User: Which surface of the target does this nanobody cover? The target is an acyl-homoserine-lactone synthase from Alteromonadales.

Target sequence: MISFTNDFGHLLPENQRQELFEYRHKVFIEQLGWELKTNGSIETDEFDNEHTCYVIAKNNEGNITGCSRLLPTTQPYLLECIFPMLLEGVFPPKSKDIWELSRFTSMNVNGLKSNNNGQMTGELTQRLLWESFDIAKQNGARGIVSVSPLGIERLLKSMGIEGQRLGKPMKVNGYMLFACYVDFRNVEDFLI

Starting binder: QVQLVESGGGSVQAGGSLRLSCAASGSISSFDTLAWFRQAPGKGREGVAVIYERPFYRDAVKGRFTISQDNAKNTLYLQMNSLKPEDTAMYYCAAWTIVVGPGLFPPRAVDKYWGQGTQVTVSS

Predicted starting complex, target first:
């Protein structure tokens, strides 16, 4: 059984923040091989602050098996601050009803040796994405923006979601990235 | 470690021009992204112009502002023409390198350097 919780940065106890940031380090640095300088065994950036909303998936043993990060676009966020070129000079979204999704993973890293995928990862990925959208919606979002590889469009389509391109995709360090927008008004109701 | 120091801010009447400079203590050619941001009182910090392989501009400044770099002088510039009261803000230069990895919503962690800011005030 997978359970989901969410909290803003100012409400998340320090030990739970530490556990989350250690999980992000295991996924993004150790398993996915991001070449980032980190402080010890945690992964954070400047967008991890009191305004950040974290969505956390845990199994029955209390281990983190997935997470995502939601940023209000009324505060500094990743697309506008790091990837403004993906908007081609277009005004970045800045609205109470648009949130940004980043630091998304559904990887179970506890006891993991050389296995970083599987059926649980696939099903959990879609559940975590729906939960992330629902949490953003509960916080007033009518849409989600993200910095995404082109492949996300096929995943979204398989989920019945049509993503929009806010700008022309461009190659960044060997990856084709674009600013992806999901308008919740164009999404069927989430399964309850 | 790189330090960025802005200069060239000040007060100007609407329609005037200013040229901002951002001096770097190390080579700016080692970054793949160079940018100018601004923050007006009571508002969030927003990107104004960025160089990533080529320049990009927010619509509000397109045609009026020009971002450029001089690698020999380790300096980033923002030429601001036809200034409007809405351009009043603290202006910051920034430099970073983008790191991309695999993932569905691949997060991007960068080592970012910010300048201390230079004030631009445009009176009507």
């Amino acid at each position: 059984m997978i359970s989901f919780t969410n909290d803003f940065g100012h409400l998340l106890p320090e030990n739970q923040r530490q556990e989350l940031f250690e999980y992000r380090h295991k996924v993004f640095i150790e398993q996915l091989g991001w070449e980032l300088k980190t402080n010890g065994s945690i992964e954070t950036d400047e967008f991890d602050n009191e305004h950040t909303c974290y969505v956390i998936a845990k199994n029955n043993e209390g281990n983190i098996t997935g997470c995502s990060r939601l940023l209000p676009t009324t505060q500094p966020y990743l697309l506008e601050c790091i990837f403004p070129m993906l908007l081609e000079g277009v005004f970045p979204p800045k609205s109470k009803d648009i949130w940004e999704l980043s630091r998304f993973t559904s990887m179970n890293v506890n006891g993991l040796k050389s296995n970083n995928n599987g059926q649980m990862t696939g099903e959990l990925t879609q559940r975590l994405l729906w939960e992330s959208f629902d949490i953003a919606k509960q916080n007033g979002a009518r849409g989600i923006v993200s910095v995404s590889p082109l492949g996300i469009e096929r995943l979204l389509k398989s989920m019945g979601i049509e993503g929009q391109r806010l700008g022309k995709p461009m190659k960044v360090n060997g990856y084709m990235l674009f600013a992806c927008y999901v308008d919740f008004r164009n999404v069927e109701d989430f399964l309850i | 470690q790189v330090q960025l120091v802005e200069s060239g801010g000040g007060s100007v009447q609407a329609g005037g021009s200013l040229r901002l400079s951002c001096a770097a203590s190390g080579s700016i050619s080692s970054f793949d992204t160079l940018a100018w941001f601004r923050q007006a009182p009571g508002k969030g910090r927003e990107g104004v112009a960025v160089i990533y392989e080529r320049p990009f501009y927010r619509d509000a400044v397109k045609g009026r502002f020009t971002i450029s770099q001089d690698n020999a002088k380790n300096t980033l510039y923002l030429q601001m023409n036809s200034l409007k009261p809405e351009d009043t803000a603290m202006y910051y230069c920034a430099a970073w390198t983008i790191v991309v990895g695999p993932g569905l919503f691949p997060p991007r962690a960068v080592d970012k350097y910010w300048g201390q800011g230079t004030q631009v005030t445009v009176s009507s």

Reply: A largely hydrophobic one. The binder's CDR2 lies over the target's Pro84, Met85 and Met170, while CDR3 runs from the target's Ile82 and Phe83 to its Phe104 and Ile152. Numbering is sequential along each chain. Every structure and outcome here is predicted, not measured.

User: The first round mutates arginine 108 to proline in the binder's CDR3. The arginine only grazes the target's Trp34, Asp45, Leu78, Phe83 and Arg103. Is that a better or a worse binder?

Reply: Neither; predicted binding stays comparable. Proline rests against the target's Asp45 and Arg103, and nearby binder prolines gain contacts, apparently to little effect. The starting design remains the baseline, the best so far, on which each mutation is made.

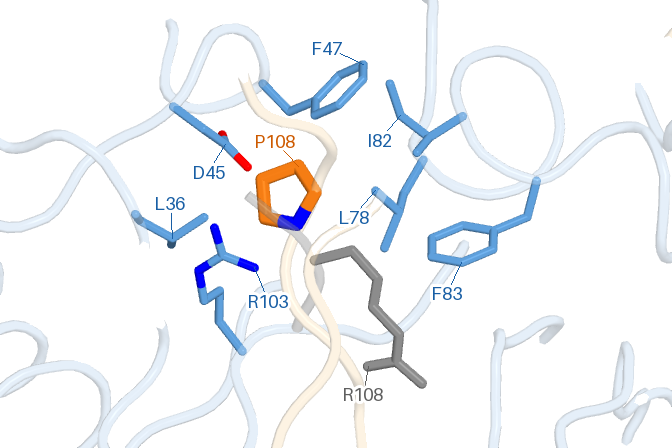
Arginine 108 to proline near Asp45 and Arg103, with the old side chain gray, the new one orange and target residues blue. Dashes in these pictures mark polar contacts in a single prediction; the description keeps to bonds found in a majority of the models.

User: In CDR2, Val50 sits against the target's Pro84 and Met85. Does valine 50 to isoleucine bind less well than the baseline?

Reply: Yes, less well in the prediction. Isoleucine keeps Pro84 but loses Met85, and the binder's Phe56 leaves the target's Glu88. The space may be too tight for an extra carbon.

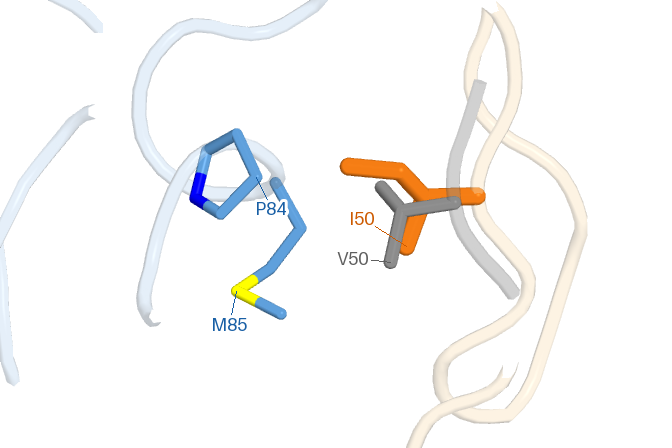
Valine 50 to isoleucine, with the target's Pro84 and Met85.

User: Gly101 in CDR3 brushes the target's Trp34 and Tyr175. Does glycine 101 to methionine leave binding unchanged?

Reply: No, predicted binding goes down, although methionine leans on Trp34 and the binder's Pro102 reaches Tyr175. The loop may need glycine's backbone freedom.

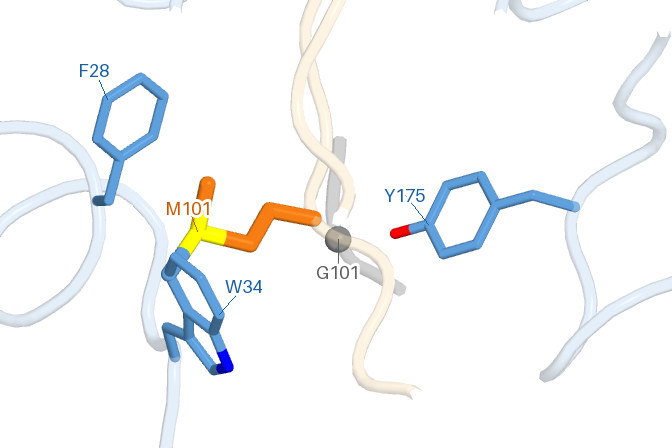
Glycine 101 to methionine, with the target's Trp34 and Tyr175.

User: Asp59 in CDR2 hardly meets the target's Gly89 and Val90. Does aspartate 59 to asparagine retain less affinity?

Reply: No, predicted affinity is about the same. Asparagine nestles against Gly89 and forms a backbone-to-backbone hydrogen bond with it, but neither that nor the lost charge seems to matter.

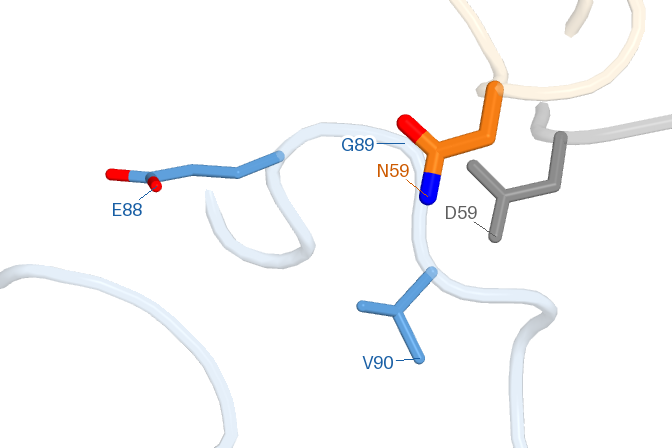
Aspartate 59 to asparagine, with the target's Gly89 and Val90.

User: Ala109 in CDR3 has no lasting contact with the target. Does alanine 109 to serine enhance binding?

Reply: No, computed binding is essentially unaltered. Serine touches the target's Ile82, and the binder's Pro102 gains a backbone hydrogen bond to the target's Trp34. So small a side chain probably buries little surface.

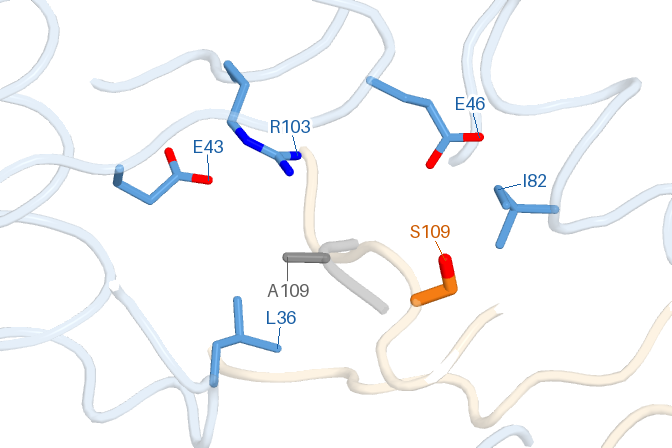
Alanine 109 to serine, with the target's Glu46 and Ile82.

User: Back at the binder's Gly101, lightly touching the target's Trp34 and Tyr175, does glycine 101 to asparagine favour binding or disfavour it?

Reply: The prediction disfavours it. Asparagine meets the target's Leu32 and Trp34, but the binder's Val99 and Phe56 come away from the target's Leu36 and Glu88, respectively. A polar and a greasy replacement both cost something, suggesting that having no side chain is what counts.

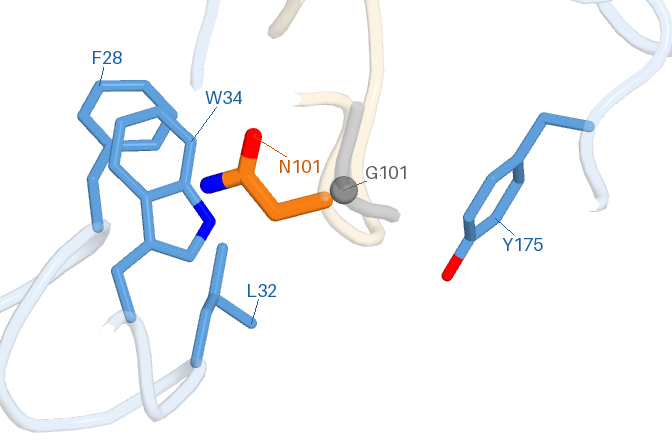
Glycine 101 to asparagine, with the target's Leu32, Trp34 and Tyr175.

User: Phe56 in CDR2 covers the target's Met85, Glu88 and Met170. Does phenylalanine 56 to leucine make a better or a worse binder?

Reply: A worse one, as modelled. Leucine holds only Met85. Methionines pack well against aromatic rings, and leucine is probably too small to span both.

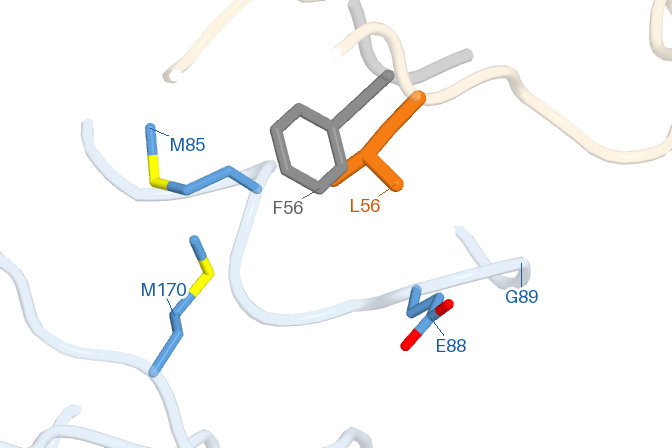
Phenylalanine 56 to leucine, with the target's Met85, Glu88 and Met170.

User: Pro107 in CDR3 skims the target's Trp34 and Arg103. Does proline 107 to alanine bind less well?

Reply: No, it is predicted to bind better, and becomes the baseline. Alanine settles on the target's Phe83 and hydrogen-bonds through its backbone to Arg103, though the binder's Phe56 loses the target's Glu88. Removing the proline ring plausibly lets the loop seat more closely.

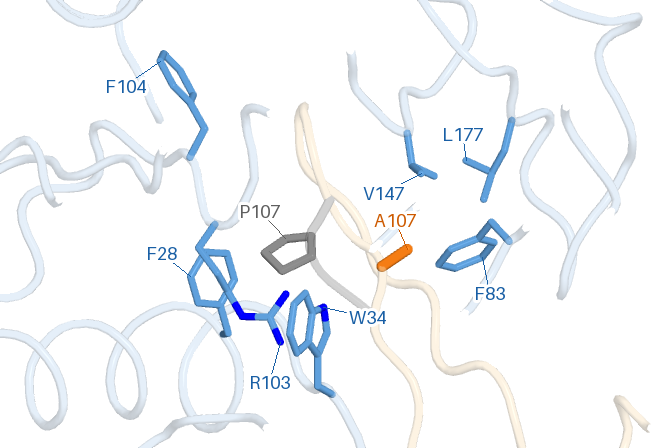
Proline 107 to alanine, with the target's Trp34, Phe83 and Arg103.

User: Gly103 in CDR3 just reaches the target's Pro149. Does glycine 103 to alanine leave binding unchanged?

Reply: Yes, predicted binding is about unchanged, so glycine stays. Alanine only grazes the target's Leu32 and Pro149, so there seems to be room for a methyl group but little for it to grip. Contacts that shift in CDR2 bring no net gain.

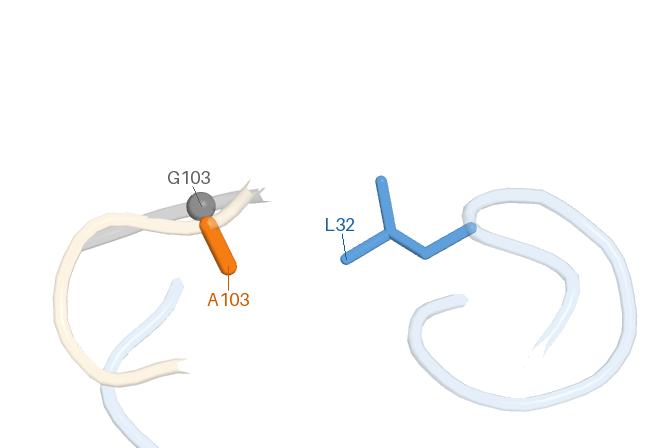
Glycine 103 to alanine, with the target's Leu32.

User: In this baseline, the binder's Arg108 lies against the target's Trp34, Leu36 and like-charged Arg103, with a salt bridge to Glu43 and a hydrogen bond to the Thr44 backbone. Does arginine 108 to tyrosine retain less affinity?

Reply: No, it holds more predicted affinity and is carried forward. Tyrosine packs along the target's Trp34, Glu35 and Leu36 and hydrogen-bonds to the Glu35 backbone, while several contacts shift elsewhere. That anchored ring, with no charge to repel Arg103, probably outweighs the lost salt bridge.

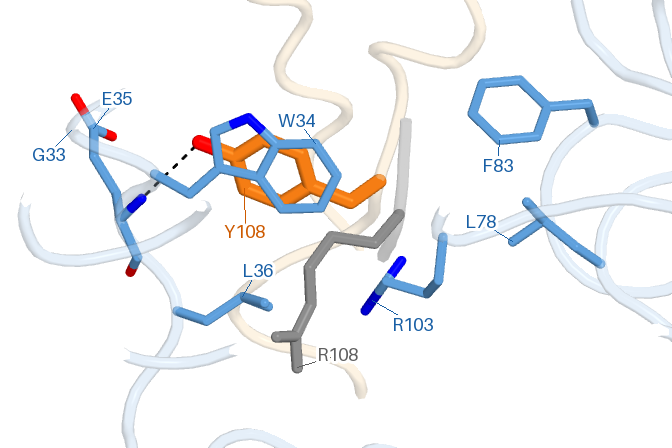
Arginine 108 to tyrosine, with the target's Trp34, Glu35, Leu36 and Arg103.

User: The binder's Ala109 now touches the target's Ile82. Does alanine 109 to tryptophan enhance binding?

Reply: Yes, it enhances predicted binding and joins the baseline. Tryptophan spreads across the target's Asp45, Phe47, Leu78, Ile82 and Phe83, though the binder's Phe105 loses the target's Leu129 and Ser146. The large ring appears to fill a mostly hydrophobic hollow that alanine and serine leave open.

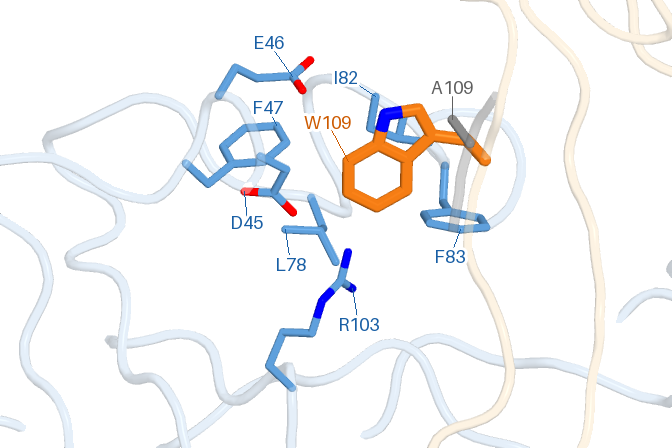
Alanine 109 to tryptophan, with the target's Phe47, Leu78, Ile82 and Phe83.

User: The binder's Tyr108 rests on the target's Trp34 and Leu36 and bonds to the Glu35 backbone. With the tryptophan in place, does tyrosine 108 to arginine favour binding or disfavour it?

Reply: The prediction strongly disfavours it. Arginine regains its links to the target's Glu43 and Thr44, but gives up the Glu35 bond and again sits near Arg103. The binder's Trp109 also loses the target's Phe83, so tyrosine may help position its neighbour.

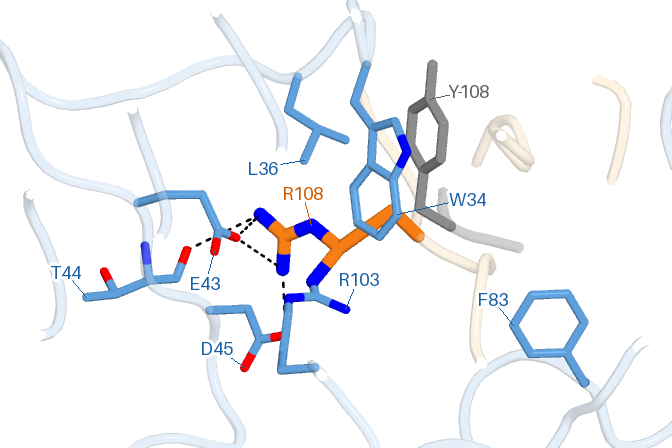
Tyrosine 108 to arginine, with the target's Glu43, Thr44 and Arg103.

User: Arg58 in CDR2 leans on the target's Phe91. Does arginine 58 to asparagine make a better or a worse binder?

Reply: Neither; it is computed to be comparable, so arginine stays. Asparagine still touches Phe91, suggesting that length and charge matter little here. The binder's Asp59 and Ala60 gain contacts, while its Arg54 loses a salt bridge to the target's Glu88.

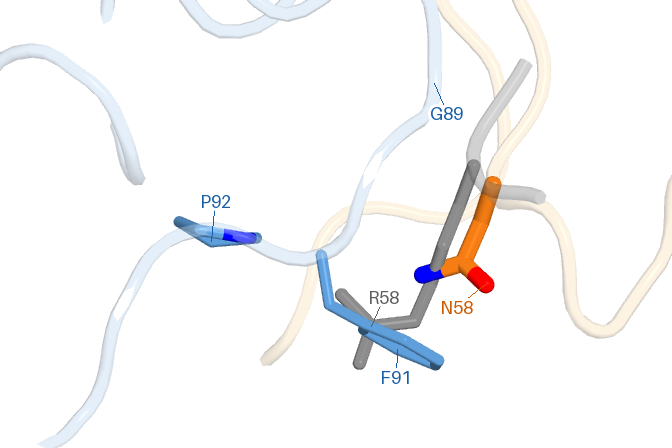
Arginine 58 to asparagine, with the target's Phe91 and Pro92.

User: Tyr52 in CDR2 lies across the target's Met85, Met170 and Val172. Does tyrosine 52 to alanine bind less well?

Reply: Yes, far less well in the prediction. Alanine keeps only Met170, and the binder's Val50 and Val100 lose the target's Pro84 and Asn173, respectively. The ring probably both covers this greasy patch and steadies the surrounding interface.

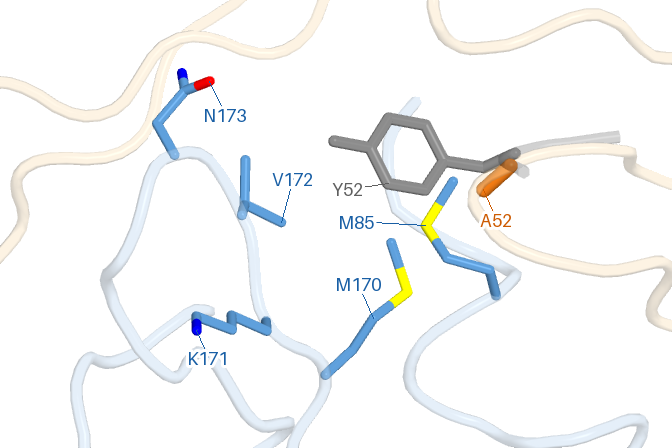
Tyrosine 52 to alanine, with the target's Met85, Met170 and Val172.

User: The binder's Tyr108 still has the target's Trp34, Leu36 and Glu35 backbone as partners. Does tyrosine 108 to phenylalanine leave binding unchanged?

Reply: No, predicted binding drops sharply. The ring stays on Trp34 and Leu36, but the Glu35 hydrogen bond disappears, and the binder's Trp109 again loses the target's Phe83. Only the hydroxyl differs, so it probably pins this part of the loop.

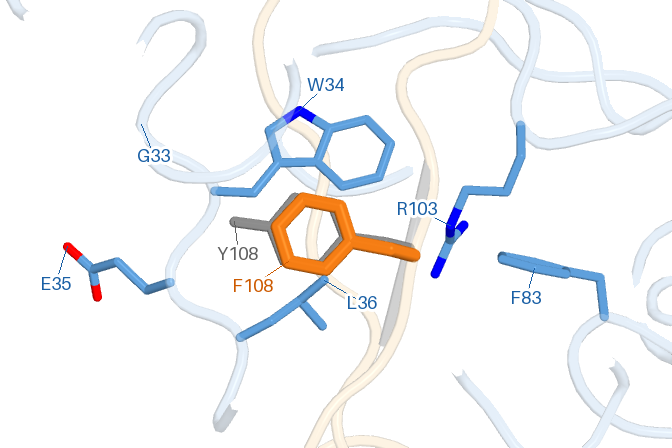
Tyrosine 108 to phenylalanine, with the target's Trp34, Glu35 and Leu36.

User: Phe105 in CDR3 sits among the target's Leu101, Phe104 and Ile152. Does phenylalanine 105 to leucine retain less affinity?

Reply: No, it retains about the same predicted affinity, and the baseline stands. Leucine keeps those partners and adds the target's Ser102 and Ser148. This pocket seems to accept hydrophobic bulk with or without a ring.

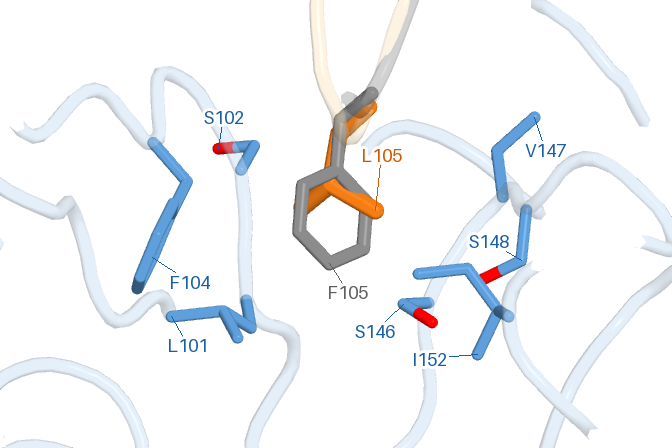
Phenylalanine 105 to leucine, with the target's Leu101, Phe104 and Ile152.

User: Val99 in CDR3 now makes only glancing contact with the target's Asn173. Does valine 99 to phenylalanine enhance binding?

Reply: No, it reduces predicted binding. Phenylalanine also just brushes Asn173, and the binder's Val100 gains a backbone hydrogen bond to that residue. The contacts don't explain the loss.

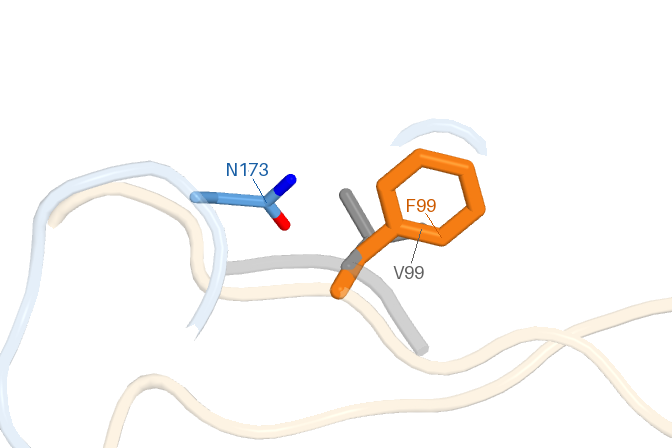
Valine 99 to phenylalanine, with the target's Asn173.

User: The binder's Val50 still fits against the target's Pro84 and Met85. Does valine 50 to phenylalanine favour binding or disfavour it?

Reply: The prediction disfavours it. Like isoleucine, phenylalanine keeps Pro84 and loses Met85. The binder also loses its Arg54 salt bridge and its Trp109 contact with the target's Phe83. Both larger side chains plausibly crowd the interface.

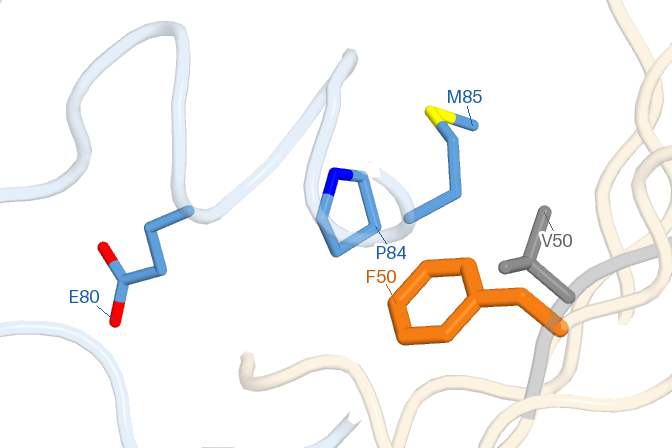
Valine 50 to phenylalanine, with the target's Pro84 and Met85.

User: Which design comes out best overall?

Reply: The one combining proline 107 to alanine, arginine 108 to tyrosine and alanine 109 to tryptophan. It is predicted to bind far better than the start, with a confidently modelled interface.

Final binder: QVQLVESGGGSVQAGGSLRLSCAASGSISSFDTLAWFRQAPGKGREGVAVIYERPFYRDAVKGRFTISQDNAKNTLYLQMNSLKPEDTAMYYCAAWTIVVGPGLFPAYWVDKYWGQGTQVTVSS

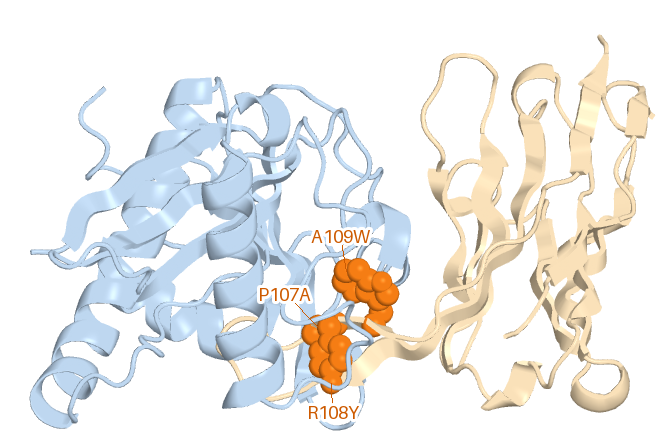
The whole final complex, with the target pale blue, the binder pale orange and side chains that differ from the start as orange spheres.

User: What does this target want from a binder?

Reply: The predictions favor a CDR3 with alanine at 107 against the target's Phe83, tyrosine at 108 bonded to the target's Glu35 backbone, and tryptophan at 109 in the hollow lined by the target's Phe47, Leu78 and Ile82. In CDR2, they favor aromatic rings at 52 and 56 over the target's Met85 and Met170, with a compact valine at 50.

The binder's Trp96, Ile98 and Lys112 also hydrogen-bond to the target, though no round tests them. Binder position 105 accepts leucine or phenylalanine, and 58, 59 and 103 tolerate the substitutions tried.

The predictions argue against enlarging the binder's Val50 or Val99, adding a side chain at its Gly101, shrinking its CDR2 rings, or swapping its Tyr108 for arginine or phenylalanine.